Designing a minibinder against TusB

A phenylalanine, with its broad aromatic ring, marked one end of a helical patch on the target, the sulfurtransferase complex subunit TusB from an unclassified Nitrospirota bacterium. All structures and effects described here are unverified model predictions.

Target sequence: MRKVLYILSKGPAPLSDVLLPKEASPGKDISFLLIQDAVSLEQVPGAQTYALVDDVRARNVRTRFPTVSYRDMLRMIFDADAVIAL

Starting binder, 93 residues: DDAIEDALLELLEAAGPSSPAFVLAIEFIVSYKERRDRVKRNPRLRKEYERIIEEAREKFLGKAKEIRRREGVDDDEDAIEEALERFRRAARQ

The two are predicted to dock like this:
Amino acid sequence: MRKVLYILSKGPAPLSDVLLPKEASPGKDISFLLIQDAVSLEQVPGAQTYALVDDVRARNVRTRFPTVSYRDMLRMIFDADAVIAL
Amino acid sequence: DDAIEDALLELLEAAGPSSPAFVLAIEFIVSYKERRDRVKRNPRLRKEYERIIEEAREKFLGKAKEIRRREGVDDDEDAIEEALERFRRAARQ
């Protein structure tokens, strides 16, 4: 099982339907981490989506996703087999 | 390992979550992770890895300074440089 982490930093308009996986890919464990402007996204394809708490607080937004710390983010990056920053 | 993680946390805190420097720090961290993974598979690459990481550090600092000047952001440049130096010492071990 290959772990893939997508780090999304941009708001909803540029990400509407372009490069995000729409469904689970066989043999891959896909996670999304929302940072900066992306923490306001409400719809992300995939079951494992997290928001960086510091960006949620800085932007005073509500998020339905579980939040993670900087340390959690680092561990997610280093635990992944691939990291894709968009 | 813990020393590297602590230094990278310090870098992220110094860059700040609202700053363009934060994304640059993440790119640097991902670059380090990918090269560390390559060295684990082929330890002969260790010297090349250390040189490439030093080049990436200089490039990150240069881009962060350019953004700081261009956008008028008052990041804690000294804190960023201190975090990168702490990282360099930890990564050498």

The binder's first helix lay against target Tyr70, Arg71 and Leu74, and its second ran from target Gln36 to that phenylalanine, Phe78. Each candidate carried mutations in the binder and was compared with the template, the best design up to that point.

1. Phe22Tyr and Val30Tyr changed the second helix, where Phe22 touched target Ile35, Leu52, Tyr70 and Met73, and Val30 touched target Val83. The variant was predicted to lose affinity. Tyr22 kept its partners and Tyr30 hydrogen-bonded to the target's Asp81 backbone, but the first helix lost some packing, perhaps displaced by the added bulk.

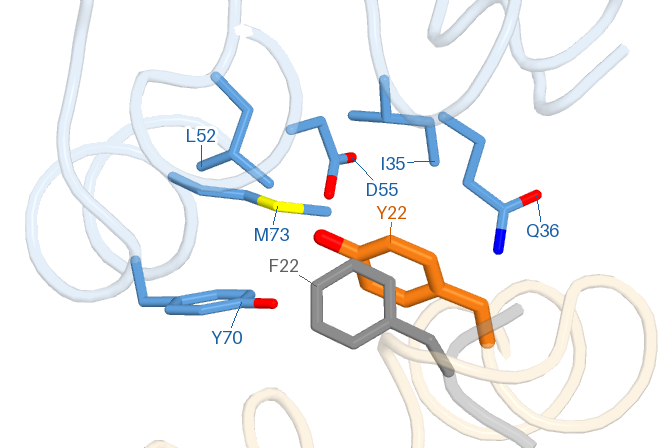
Phe22Tyr near target Ile35, Leu52, Tyr70 and Met73, with the old side chain gray, the new one orange and target residues blue. These views use one predicted model apiece and draw its polar contacts as dashes; the text follows the consensus of the predictions, so the two can differ.

2. Lys33Phe and Arg36Leu replaced residues resting on target Phe78; Lys33 also touched target Ile77 and hydrogen-bonded to the target's Ala80 backbone. Against the template, predicted binding was far weaker. Phe33 still packed but could not donate that bond, and Leu36 and binder Ile29 and Tyr32 lost hold of Phe78. Greasier side chains apparently did not suit this edge.

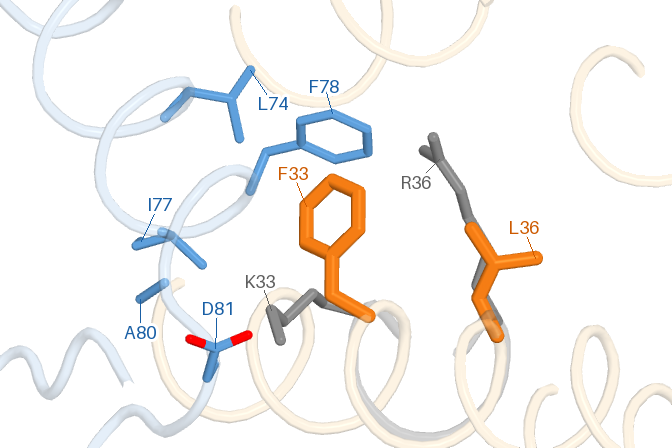
Lys33Phe and Arg36Leu near target Ile77, Phe78 and Ala80.

3. Phe22Tyr returned with Ile29Thr, at a position touching target Leu74, Ile77 and Phe78. The pair was expected to weaken the complex greatly. Thr29 lost Leu74, and Tyr22 lost target Ile35 and Met73. Small, polar threonine probably covered the hydrophobic patch poorly.

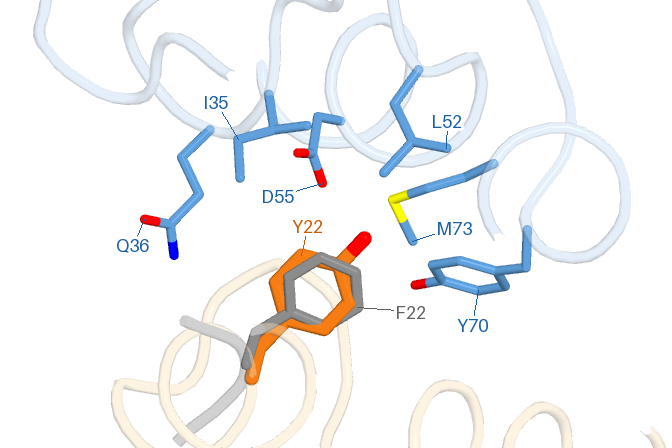
Phe22Tyr near target Ile35, Gln36, Tyr70 and Met73.

4. Leu9Val shortened a residue touching target Tyr70, Arg71 and Leu74, while Ser19Asp altered one with a backbone hydrogen bond to target Gln36. In the model, this seemed to help binding. Val9 gave up Tyr70; Asp19 kept the bond and formed a salt bridge with target Arg59, which may have outweighed repulsion from nearby target Asp37. This candidate became the template.

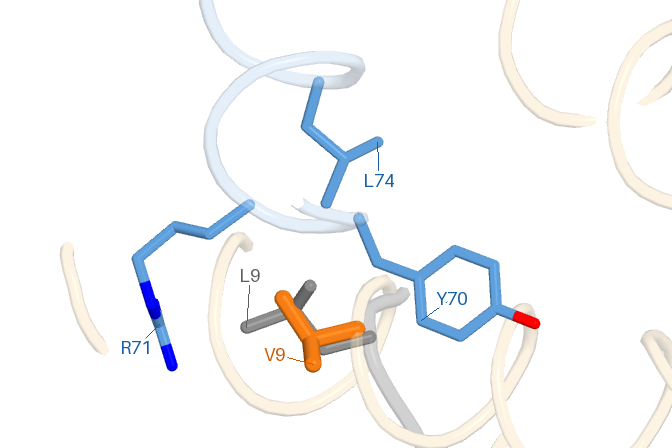
Leu9Val near target Tyr70, Arg71 and Leu74.

5. Asp19Thr and Lys33Met changed the binder's partners for target Arg59 and Ala80. The variant was predicted to lose much affinity. The salt bridge and the Ala80 hydrogen bond vanished, and Met33 touched only target Phe78. Methionine has lysine's reach without its amino group, though either mutation could have been responsible.

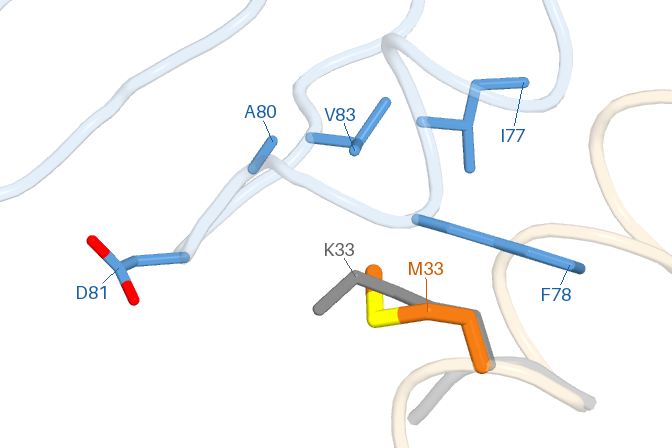
Lys33Met near target Ile77, Phe78 and Ala80.

6. Glu13Met and Phe22Leu replaced residues that both touched target Tyr70. Variant and template were predicted to bind about equally, so the template stayed. Met13 kept that contact, whereas Leu22 only grazed the target, suggesting that the ring at 22 was dispensable.

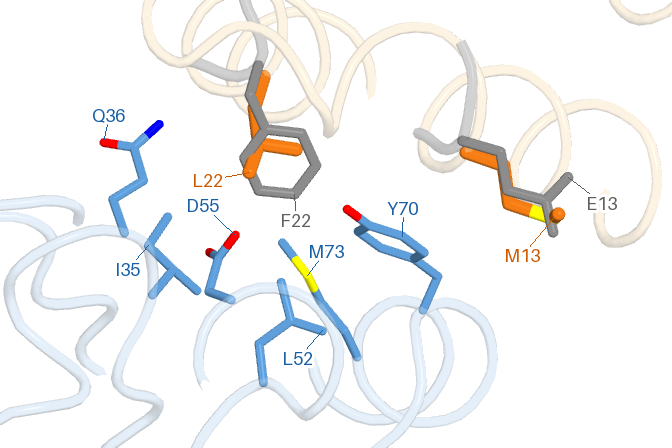
Phe22Leu and Glu13Met near target Ile35, Leu52, Tyr70 and Met73.

7. Glu5Asp shortened an acid salt-bridged to target Arg71 and Arg75, and Tyr32Phe removed the hydroxyl from a ring on target Phe78. These mutations were expected to weaken the complex. Phe32 kept its contact, but Asp5 lost the bridges, presumably for lack of reach. The missing hydroxyl may also have mattered.

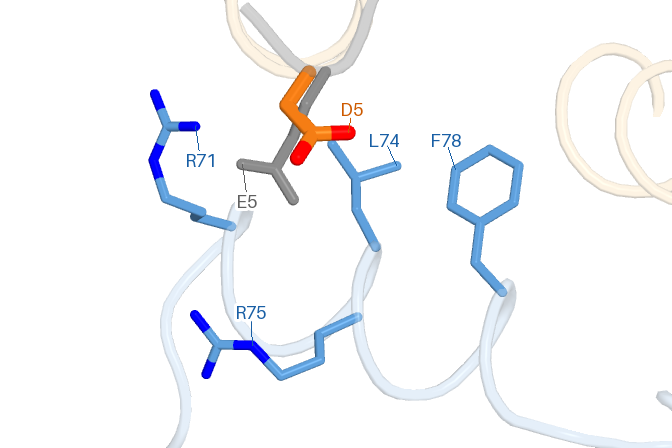
Glu5Asp near target Arg71, Leu74 and Arg75.

8. Glu5Thr and Tyr32Met revisited the partners of those arginines and of target Phe78. They seemed to hurt modelled binding. Neutral Thr5 merely touched target Arg71, Met32 found no lasting partner, and binder Asp19 lost target Gln36. Losing charge pairing and ring packing together was a plausible cause.

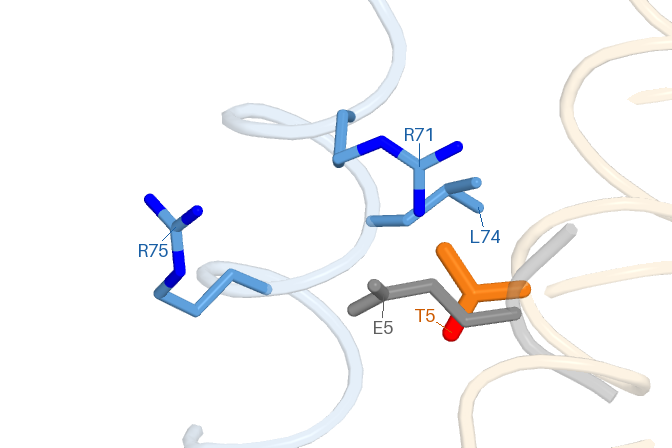
Glu5Thr near target Arg71 and Arg75.

9. Glu5Ile and Val9Thr replaced the salt-bridging glutamate and a valine lying on target Arg71 and Leu74. The variant's predicted affinity fell. Ile5 packed on both without charge pairing, Thr9 only brushed them, and binder Asp19 again lost target Gln36. A hydroxyl probably suited Leu74 less well than valine's methyl group.

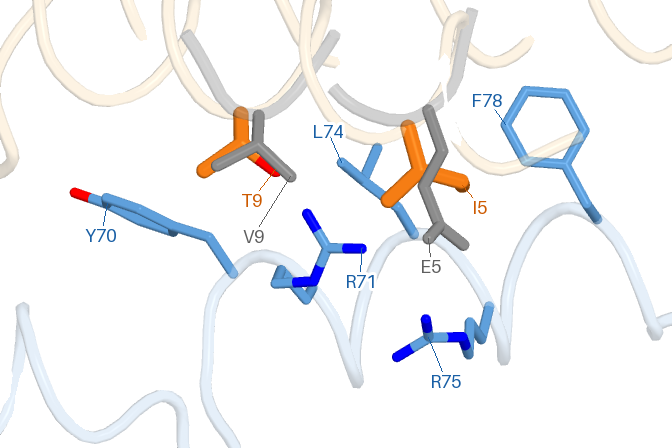
Glu5Ile and Val9Thr near target Arg71, Leu74 and Arg75.

10. Glu5Asp, at the arginine-binding position, joined Phe22Val, at the ring beside target Tyr70 and Met73. Predicted binding was about level with the template, which was retained. Asp5 touched only target Leu74, Val22 only target Gln36, and binder Asp19 lost its salt bridge. New contacts, including binder Ile26 with target Ile7, may have compensated, so the salt bridges were apparently not indispensable.

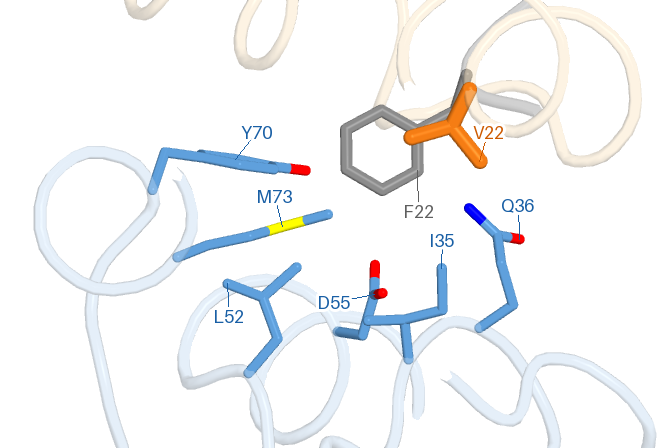
Phe22Val near target Ile35, Gln36, Tyr70 and Met73.

11. Phe22Gly removed that same ring, and Val23Ser replaced a residue grazing target Gln36. The pair was expected to strengthen the complex. Gly22 made almost no contact, while Ser23 hydrogen-bonded to Gln36. Removing bulk may have let the serine approach the glutamine's polar groups. This candidate became the template.

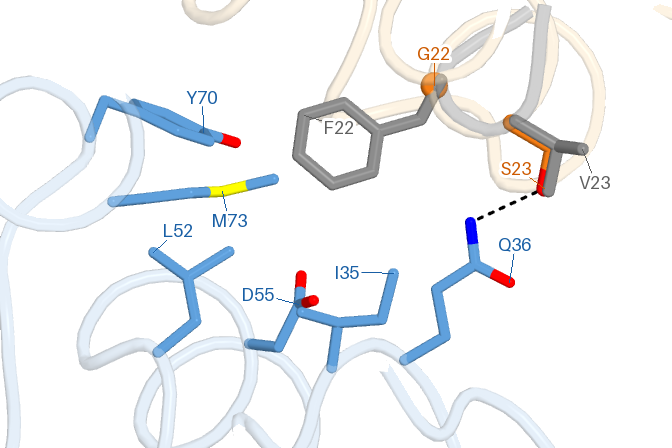
Phe22Gly and Val23Ser near target Ile35, Gln36 and Tyr70.

12. Glu5Ile, at the partner of target Arg71 and Arg75, came with Arg35Ile, at a binder position with no stable target contact. This seemed to hurt predicted binding. Ile5 packed on target Arg71 and Leu74, and binder Ile35 remained uninvolved. The lost salt bridges were the visible explanation, though an indirect effect of Arg35Ile was possible.

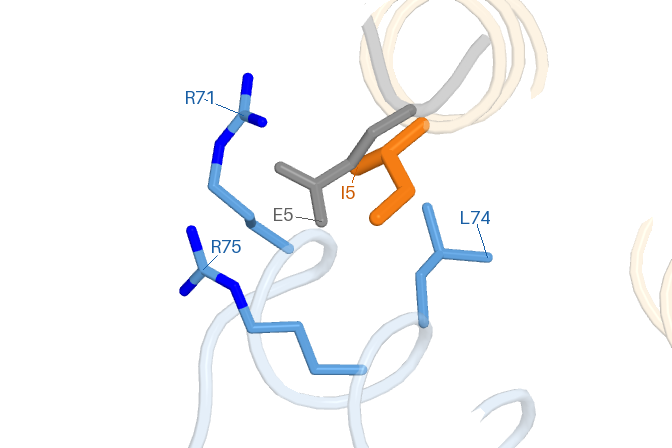
Glu5Ile near target Arg71, Leu74 and Arg75.

13. Asp19Gln changed the partner of target Arg59, and Ile29Leu reshaped the residue spanning target Leu74, Ile77 and Phe78. The variant was predicted to lose affinity. Gln19 only packed on target Gln36, binder Ser23 lost its hydrogen bond, and Leu29 kept only Leu74. Isoleucine's shape, beyond its hydrophobicity, seemed to matter.

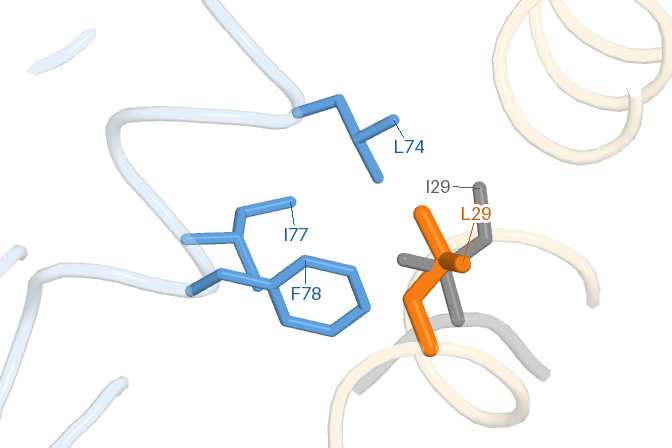
Ile29Leu near target Leu74, Ile77 and Phe78.

14. Asp19Lys reversed the charge facing target Arg59, and Tyr32Asp replaced the ring on target Phe78. Against the template, predicted binding was far weaker. The model could not place the binder reliably, leaving new contacts unknown. Repulsion from Arg59 and an acid beside Phe78 were both plausible causes.

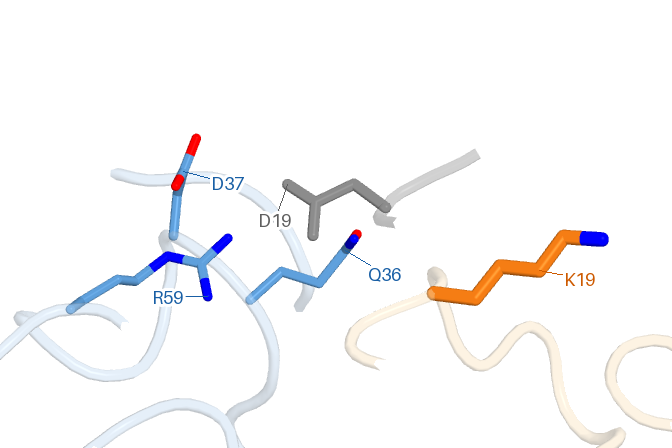
Asp19Lys near target Gln36, Asp37 and Arg59.

15. Ile29Lys and Tyr32Trp changed neighbors that both touched target Phe78. They were expected to weaken the complex greatly. Again no trustworthy arrangement emerged. Burying lysine's charge against target Leu74 and Ile77 would likely be costly, and tryptophan may have added crowding.

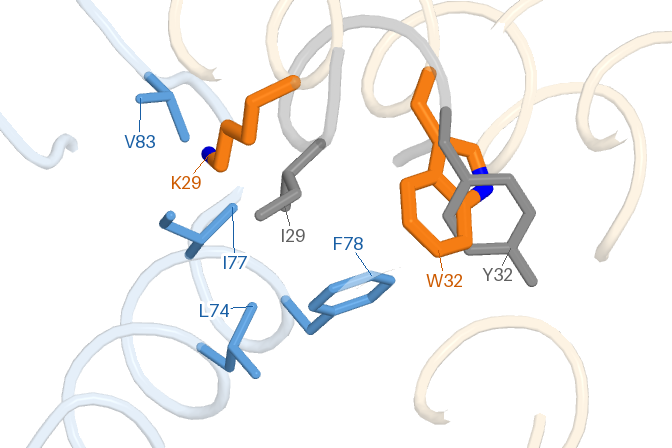
Ile29Lys and Tyr32Trp, laid onto the template's pose, near target Leu74, Ile77 and Phe78.

16. Ser23Val restored valine at the position hydrogen-bonded to target Gln36, and Val30Arg altered the residue on target Val83. Modelled binding seemed to suffer. Val23 lost the bond, while Arg30 kept its packing and hydrogen-bonded to the Val83 backbone. This hinted that serine mattered, although the arginine could have carried its own cost.

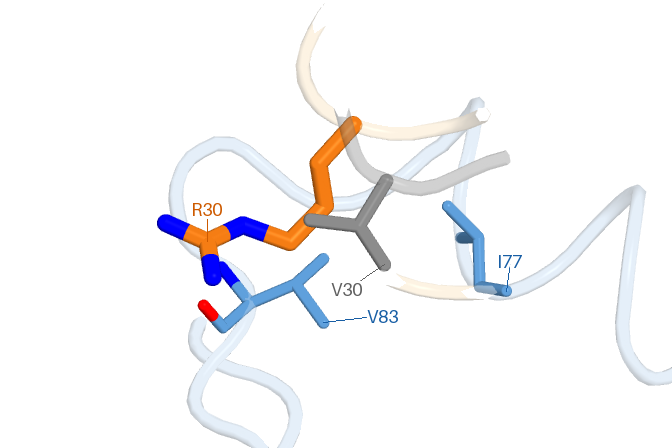
Val30Arg near target Ile77 and Val83.

17. Leu8Phe enlarged a residue on target Leu74 and Phe78, and Lys33Val shortened the one bonded to target Ala80. The variant was predicted to lose much affinity. Phe8 kept its partners and Val33 still packed on target Ile77 and Phe78, but the hydrogen bond was gone, the likeliest cause given the other replacements of Lys33.

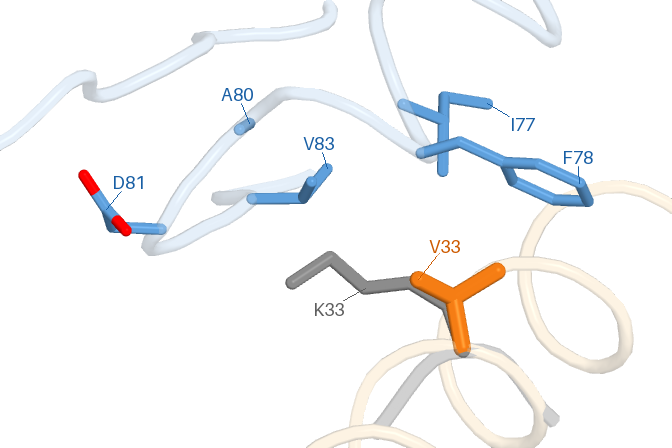
Lys33Val near target Ile77, Phe78 and Ala80.

The best design was candidate 11, carrying Leu9Val, Ser19Asp, Phe22Gly and Val23Ser. It was predicted to bind far better than the start, with a confidently modelled interface.

Final binder: DDAIEDALVELLEAAGPSDPAGSLAIEFIVSYKERRDRVKRNPRLRKEYERIIEEAREKFLGKAKEIRRREGVDDDEDAIEEALERFRRAARQ

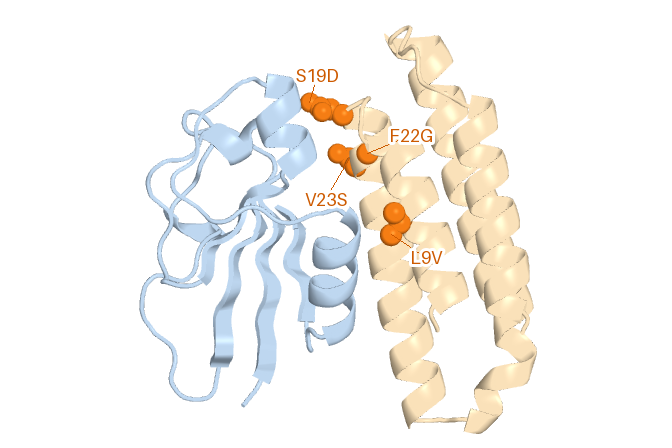
The final complex, with the target pale blue, the binder pale orange and side chains differing from the start as orange spheres.

Because mutations came in pairs, preferences at single positions remained inferences. The predictions favored a hydrophobic center over target Leu74, Ile77 and Phe78, supplied by binder Leu8, Val9, Ile29 and Tyr32, with Val30 on target Val83 and Arg36 alongside Phe78. Around it they favored well-matched polar groups: lysine at 33 for the target's Ala80 backbone, aspartate at 19 for target Arg59, serine at 23 for target Gln36 and, less strictly, glutamate at 5 for target Arg71 and Arg75. Position 22 needed no large side chain. The predictions disfavored tyrosine there, polar or charged residues at 29, neutral replacements at 5, loss of the tyrosine at 32 and, most consistently, hydrophobic substitutes for Lys33.